Designing a minibinder against flagellar protein FliS

Target, FliS from an unclassified Hydrogenobaculum: MYQNLKDSYVENMLFSANPLQLIIIAYDKAIEFMELAIEAIDAGLDNIDNLIKKCEYITKATEAVAILHDSLNFEKGGQVAKDLSNFYRVILEGLLIANQKNDKELLQNMIMMLSGVKQAWEELERREYGSKSVATEKAAPAV

Starting binder, 76 residues: MALSVRELIRRSSLAELAEANPFLEPVVEEEGDEEAVEAYVEFVVALYELIRGEELSPEEREDLRRRIREELARRR

Structure prediction before any mutation:
């Protein structure tokens, strides 16, 4: 019963998303996990719990980027698929290196790269779906 | 690299990008679109497992796949 409630929340989020929102969710998760890996590094990797968290978060970030990469169709997608694949492979390789070397600066650079590309997907999503429920209010905290 | 891909997306239409990502088609309306439906289902299942933090059993995965396909049919 309790587990079914949690599964229902995740299912409802994904079932209500348009396809561009699904891509954006994957980008958000990759960035979130990279940020959590940075926090684990900042907390001190001489503590085994933080080392385990760092490895887990980088693994989850890798899974998020792999989902994006594995969605590509090279036969039909041509150069567009190749360009997207090259971008994702750069991130995947960077995650491997960052995990091996605990390289916080590399993680920060990849977050910036992903954030920039995510912005382009967000602009496209507004263009294709944006006449409905456009966020006309800022994301600032409000009562 | 990131700048090049950012510009690629900004200059592209959804239809052009859907060739590279078949699940981006907004509606699967024809029988010839099974590749897009399967790509969509696979993407959603993978995201679900990632967010949940656990892999689904084969039975759970098949049930989720069925429900995703039912949801897509409902959107038509």
């Amino acid at each position: 019963m309790y587990q079914n409630l949690k599964d229902s929340y995740v299912e409802n989020m994904l079932f209500s998303a348009n396809p561009l929102q699904l891509i954006i969710i994957a980008y958000d998760k990759a960035i979130e996990f990279m940020e959590l890996a940075i926090e684990a590094i900042d907390a001190g990797l001489d503590n085994i719990d933080n080392l385990i968290k760092k490895c887990e978060y980088i693994t989850k970030a890798t899974e998020a980027v792999a989902i994006l990469h594995d969605s590509l169709n090279f036969e039909k997608g041509g150069q567009v698929a190749k360009d997207l694949s090259n971008f994702y492979r750069v991130i995947l390789e960077g995650l491997l290196i960052a995990n091996q070397k605990n390289d916080k600066e590399l993680l920060q650079n990849m977050i910036m790269m992903l954030s920039g590309v995510k912005q382009a997907w967000e602009e496209l999503e507004r263009r294709e779906y944006g006449s409905k429920s456009v966020a006309t209010e800022k994301a600032a905290p409000a009562v | 690299m990131a700048l090049s891909v950012r510009e690629l997306i900004r200059r592209s239409s959804l239809a052009e990008l859907a060739e590279a990502n078949p699940f981006l088609e907004p509606v699967v309306e024809e029988e010839g679109d099974e590749e897009a439906v399967e790509a969509y289902v696979e993407f959603v299942v993978a995201l679900y497992e990632l967010i949940r933090g656990e892999e689904l059993s084969p039975e759970e995965r098949e049930d989720l796949r069925r429900r995703i396909r039912e949801e897509l049919a409902r959107r038509r």

The site is mostly helical, with nonpolar target residues such as L22, I67, V80 and W121 alongside charged ones such as E11 and E63. All structures and binding outcomes here come from computation, not measurement. Each trial mutates the running best, initially the starting binder, and only improvements carry forward. Residues are the binder's unless marked as the target's.

1. Do L to E at position 50 and R to K at position 67 make the predicted association less stable? L50 touches target F33, K60, A64 and I67; R67 forms a salt bridge with target E11. Result: No, modelled stability is about the same. K67 preserves the bridge. E50 leaves target F33 and approaches like-charged target E63, suggesting a tolerant position.

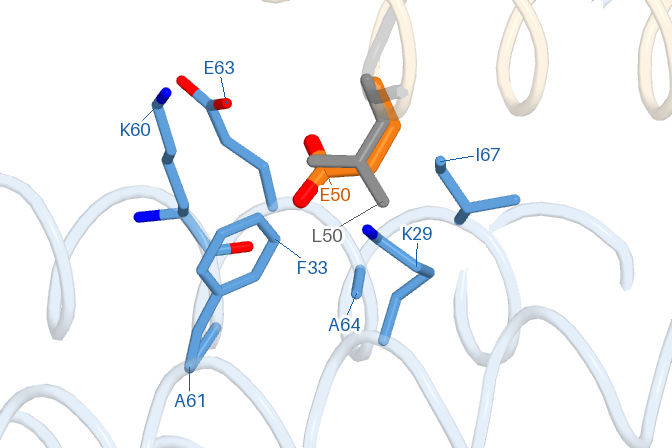
L to E at position 50 (old side chain gray, new orange), with target F33, E63 and I67 in blue. The close-ups each come from a single predicted structure, whose polar contacts are dashed; a bond that most other predictions lack is treated as absent in the text.

2. In which direction do L to V at position 8 and F to Q at position 23 push predicted binding? L8 touches target V80; F23 rests against target P19, I23 and S71. Result: Upward, and both mutations carry forward. V8 adds target D83, and Q23 hydrogen-bonds to target S71. An amide may suit that hydroxyl better than a ring, though either mutation could be responsible.

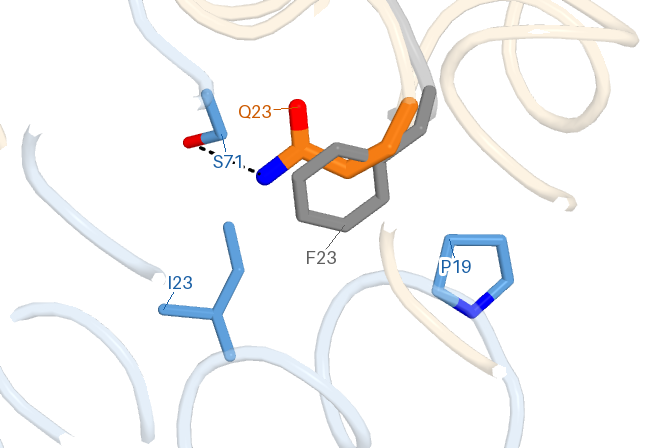
F to Q at position 23, with target P19, I23 and S71.

3. If we make R to Q at position 6, L to Q at 14, A to K at 20 and R to D at 67, do we lose predicted affinity? The old residues respectively meet target G116 and V117; L20 and E128; N73, V80 and A81; and E11 and F15. Result: Yes, computed affinity falls steeply. The binder shifts, K20 loses the backbone hydrogen bond to target N73, and D67 loses the salt bridge. Crowding at position 20 may contribute.

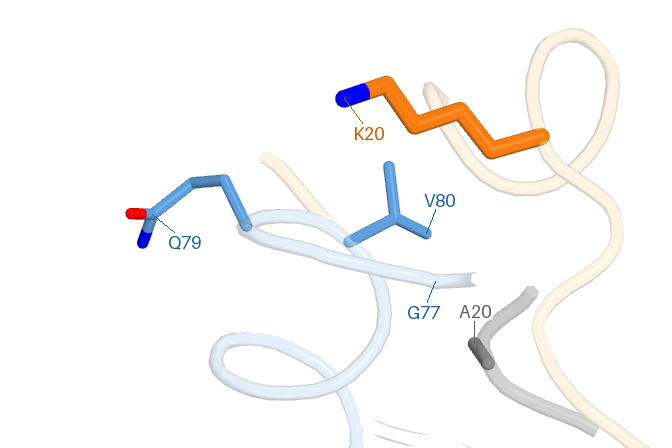
A to K at position 20, with target G77, Q79 and V80 and the old binder overlaid on the new pose.

4. Verdict on M to G at position 1 and V to A at position 27? M1 has no lasting contact; V27 touches target P19 and Y129. Result: Strongly detrimental in the prediction. Neither new residue holds a contact, and the binder moves, loosening its first helix from the target. The local contacts do not explain so large a loss.

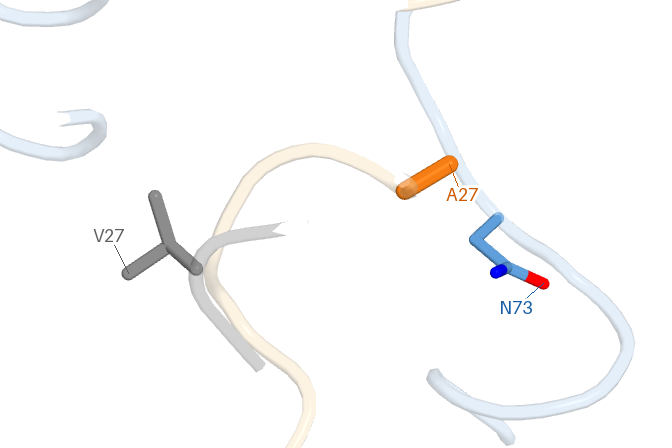
V to A at position 27, with target N73 and the old binder overlaid on the new pose.

5. Do L to A at position 14, E to K at 19, L to Y at 47 and L to F at 50 make the predicted association less stable? The old residues respectively meet target L20 and E128; G77; L14, L22 and A26; and the patch around I67. Result: Yes, it is modelled as far less stable. A14 loses target L20, Y47 trades target L22 for I25, and F50 adds target K29. Neighbouring Y40 and F43 also lose contacts, so Y47 may be too bulky.

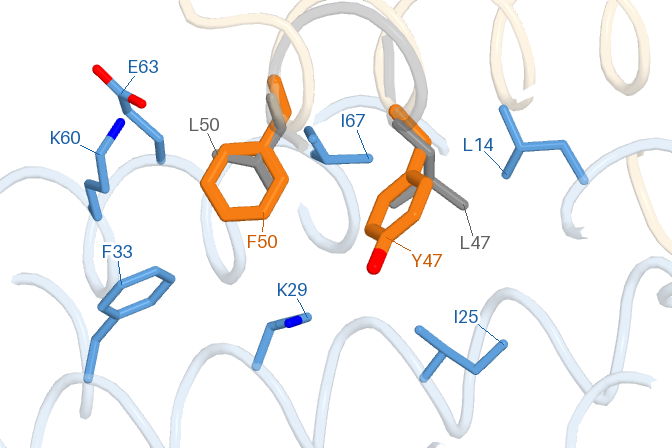
L to F at position 50 and L to Y at 47, with target L14, I25, F33 and I67.

6. In which direction do L to I at position 14 and V to D at position 27 push predicted binding? L14 touches target L20 and E128; V27 touches target P19 and Y129. Result: Nowhere; it stays put. I14 keeps both partners while D27 disengages, suggesting that the valine's contacts are dispensable.

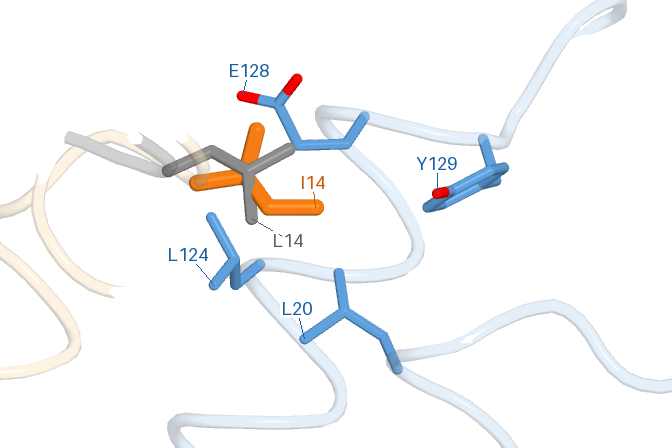
L to I at position 14, with target L20 and E128.

7. If we make E to Q at position 19 and L to A at position 24, do we lose predicted affinity? E19's backbone hydrogen-bonds to target G77; L24 nestles against target P19, L20 and I23. Result: Yes, computed affinity falls. Q19 keeps the bond, but A24 scarcely reaches its partners, probably leaving a nonpolar patch underfilled.

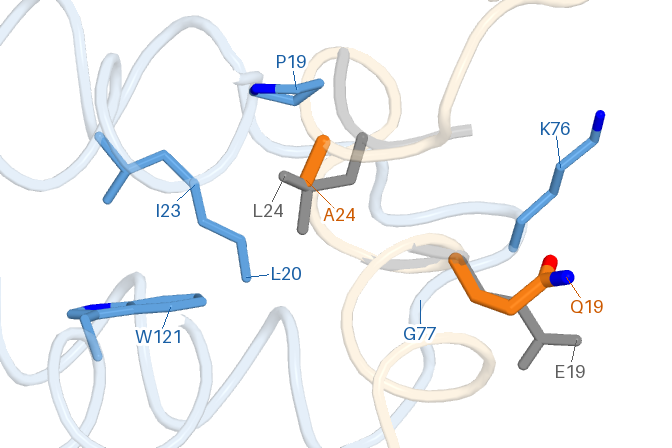
L to A at position 24 and E to Q at 19, with target P19, L20, I23 and G77.

8. Verdict on V to W at position 27 and L to E at position 50? V27 meets target P19 and Y129; L50 covers the patch around target F33 and I67. Result: Neutral in the prediction. W27 adds target N18, while E50 again leaves target F33. Both positions appear to accept very different side chains.

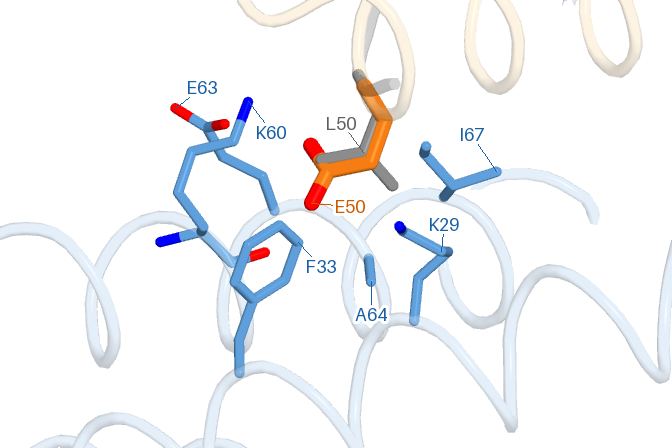
L to E at position 50, with target F33, E63 and I67.

9. Do N to W at position 21 and Y to K at position 48 make the predicted association less stable? N21 only grazes the target; Y48 lies against target V10, E11 and L14. Result: Yes, modelled stability drops. W21 reaches target L68, L84 and W121, among others; K48 forms salt bridges with target D7 and E11 but loses target V10. Crowding by tryptophan or loss of the tyrosine ring may outweigh the additions.

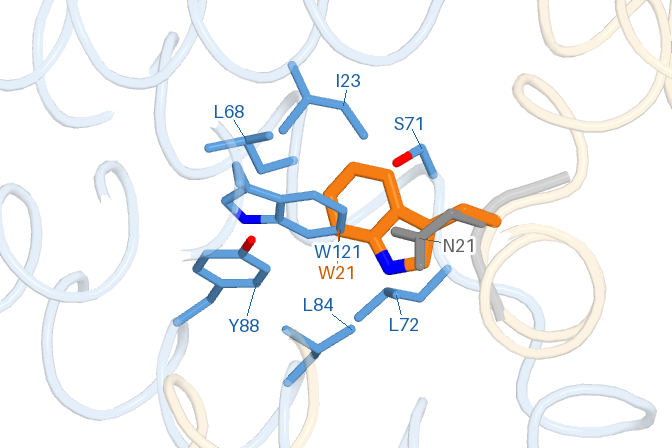
N to W at position 21, with target L68, L84, Y88 and W121.

10. In which direction do L to P at position 14, E to P at 19, F to Y at 43 and L to Y at 50 push predicted binding? The old residues' partners include, respectively, target L20; G77; L22 and I67; and F33. Result: Nowhere; it holds level. P14 trades target L20 for L124, and P19 retains target G77. Y43 and Y50 hydrogen-bond to the backbone of target L22 and K60, respectively. Contacts lost by V5, R6 and V8 may offset these gains.

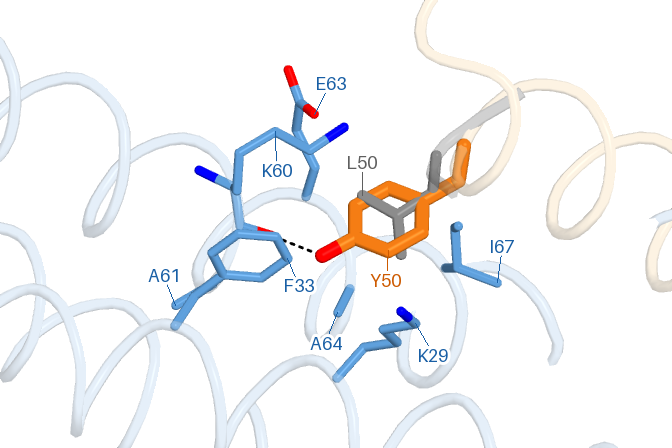
L to Y at position 50, with target K29, F33 and K60.

11. If we make F to Y at position 43 and E to Q at position 71, do we lose predicted affinity? F43 sits among target L22, I23, I67, L68 and S71; E71 touches target F15. Result: No, computed affinity is kept. Both retain their packing and add hydrogen bonds to the target backbone, which perhaps merely replace bonds to water.

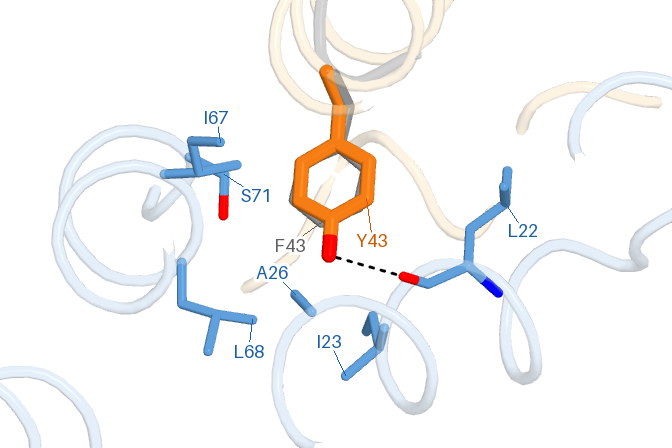
F to Y at position 43, with target L22, I23 and I67.

12. Verdict on Y to W at position 40 and E to M at position 71? Y40 touches target P19 and L22; E71 touches target F15. Result: Detrimental in the prediction. W40 keeps its partners, but M71 only brushes target F15, and R75 loses its hydrogen bonds to target F15 and A17. Loosening there or extra bulk at 40 could be responsible.

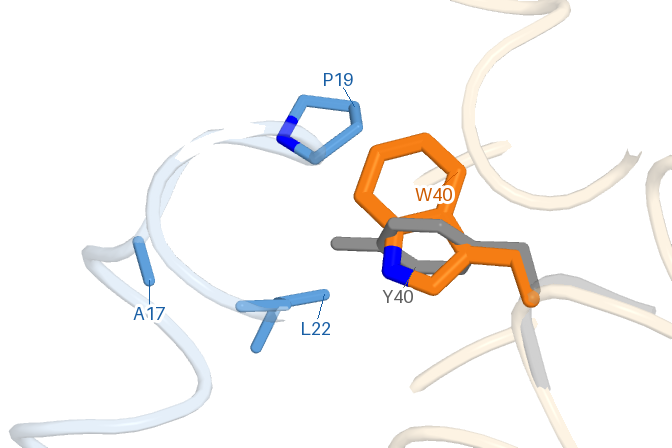
Y to W at position 40, with target A17, P19 and L22.

13. Do L to M at position 17 and A to L at position 20 make the predicted association less stable? L17 touches target W121; A20 fits against target V80 and A81. Result: Yes, modelled stability drops sharply. Both keep their partners and M17 adds target L124, but E19 loses its backbone bond to target G77. Leucine may be too large here, though its effect is not isolated.

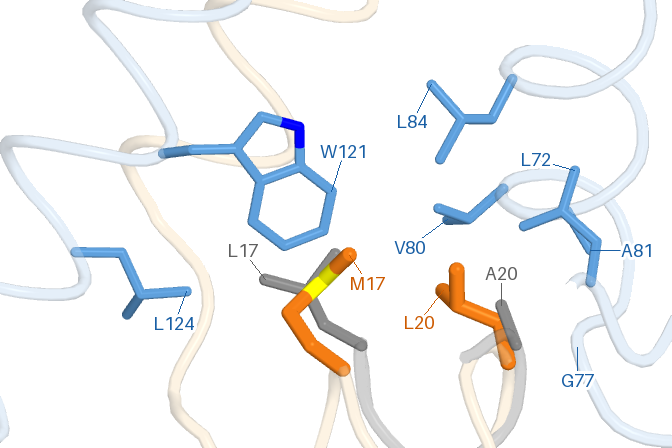
A to L at position 20 and L to M at 17, with target V80, A81 and W121.

14. In which direction do L to I at position 14, A to T at 20, L to K at 24 and Y to H at 40 push predicted binding? The old residues' partners include, respectively, target L20, V80, I23 and L22. Result: Steeply downward. The binder shifts; I14, T20 and K24 disengage, and H40 only skims target L22. Polar groups probably suit these nonpolar surfaces poorly.

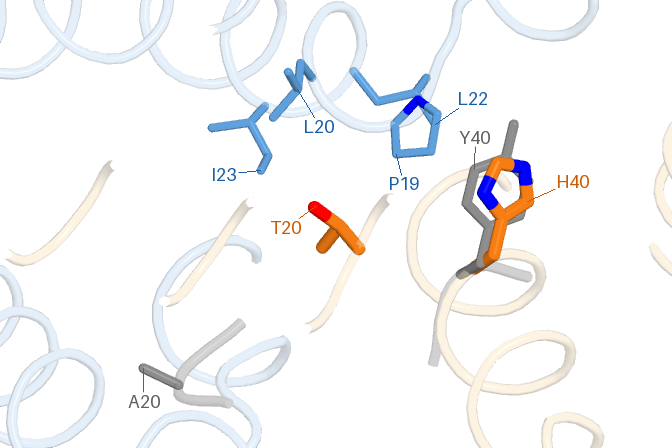
A to T at position 20 and Y to H at 40, with target P19 and L22 and the old binder overlaid on the new pose.

15. If we make L to I at position 14 and Y to R at position 40, do we lose predicted affinity? L14 meets target L20 and E128; Y40 meets target P19 and L22. Result: Yes, computed affinity falls greatly. The binder moves, I14 hardly makes contact, and R40 gives up target L22 while hydrogen-bonding to target A17. Since I14 is tolerated in trial 6, replacing the ring with a charge is the likelier cause.

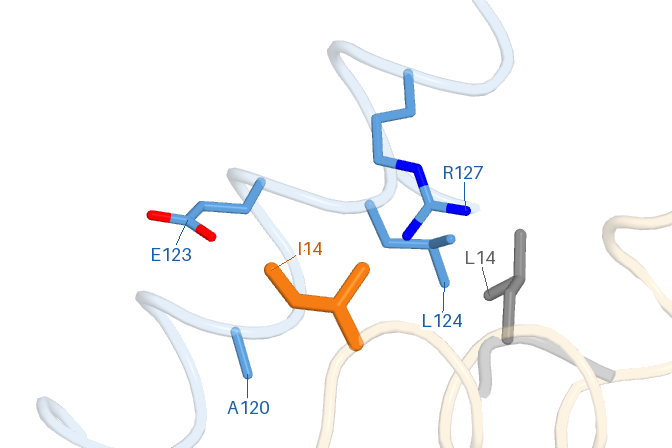
L to I at position 14, with target A120 and L124 and the old binder overlaid on the new pose.

16. Verdict on R to A at position 6, E to K at 25, V to A at 27 and I to L at 51? R6 meets target G116 and V117; E25 has no regular partner; V27 meets target P19 and Y129; I51 meets target V10, M13 and K29. Result: Beneficial in the prediction, and all four carry forward. A6 and A27 make less contact, and K25 stays free. L51 trades target M13 for L14 and gains a backbone hydrogen bond to target K6, while L24 reaches target W121. The binder may seat better, but no single mutation can be credited.

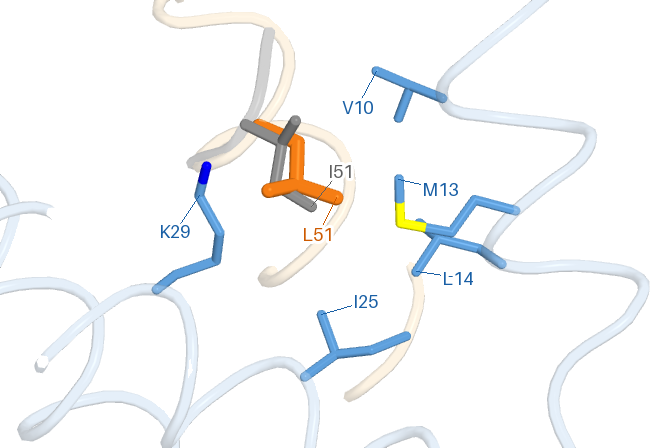
I to L at position 51, with target V10, M13, L14 and K29.

17. Do A to V at position 6, L to V at 50, R to E at 67 and R to N at 75 make the predicted association less stable? A6 grazes target V117, L50 touches target F33, A64 and I67, R67 pairs with target E11, and R75 bonds to target F15 and A17. Result: No, modelled stability is about the same. V6 engages target V117, and V50 trades target F33 for E63. Both arginines' polar bonds vanish, suggesting they are dispensable or compensated.

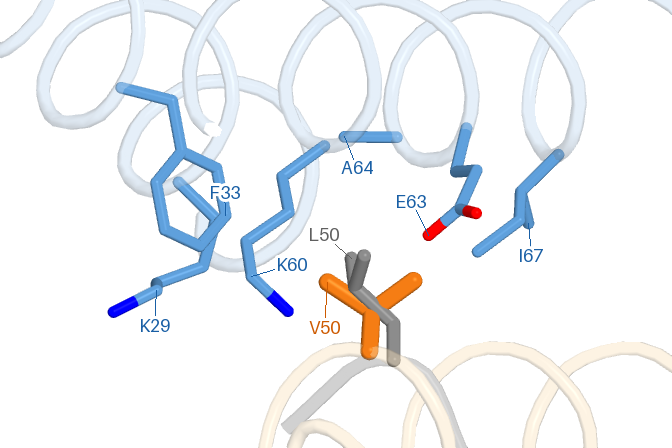
L to V at position 50, with target E63, A64 and I67.

18. In which direction do I to A at position 9, R to K at 10, L to S at 50 and R to S at 75 push predicted binding? The old residues respectively meet target A120 and W121; A120 and E123; F33, A64 and I67; and F15 and A17. Result: Downward. A9 and S50 scarcely reach the target, K10 lacks the salt bridge to target E123, and S75 disengages. Lost nonpolar packing plausibly contributes.

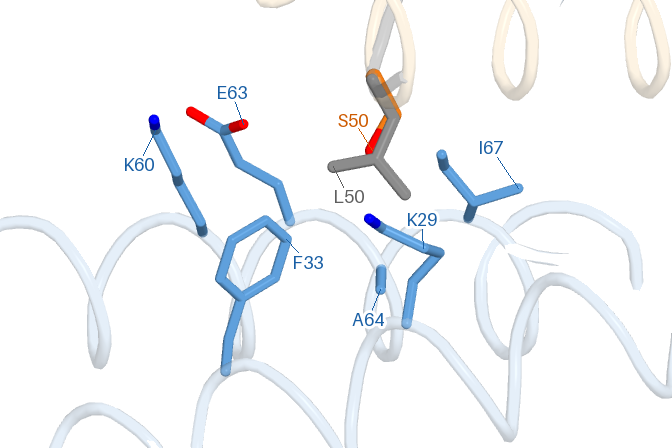
L to S at position 50, with target F33, A64 and I67.

The best design overall combines the mutations of trials 2 and 16: MALSVAEVIRRSSLAELAEANPQLKPAVEEEGDEEAVEAYVEFVVALYELLRGEELSPEEREDLRRRIREELARRR

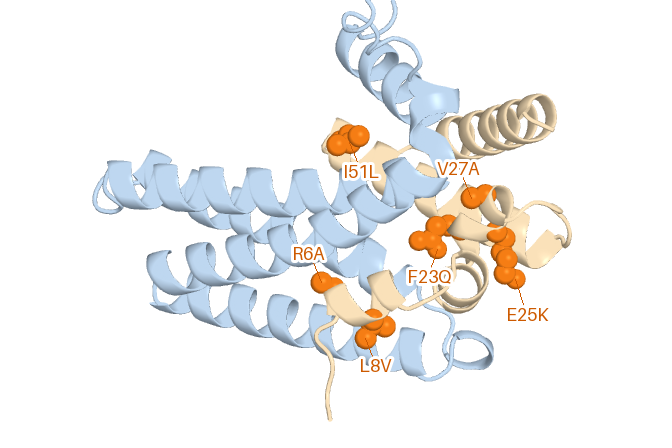
The final complex, with the target pale blue, the binder pale orange and side chains changed from the start as orange spheres.

The predictions favor a nonpolar core: leucine at 24 against target P19, L20 and I23, tyrosine at 40 and 48, phenylalanine or tyrosine at 43, and leucine at 47 against target L22 and A26. They also favor a small alanine at 20 beside target V80, and I9 and L17 against target W121. Q23, bonded to target S71, and L51 belong to improved designs. Because mutations come in groups, these preferences are inferences.

Positions 50 and 67 accept varied chemistry, and extra hydrogen bonds do not guarantee better predicted binding. The predictions argue against enlarging 20, 21 or 47, shrinking 9 or 24, and placing charge at 24, 40 or 48.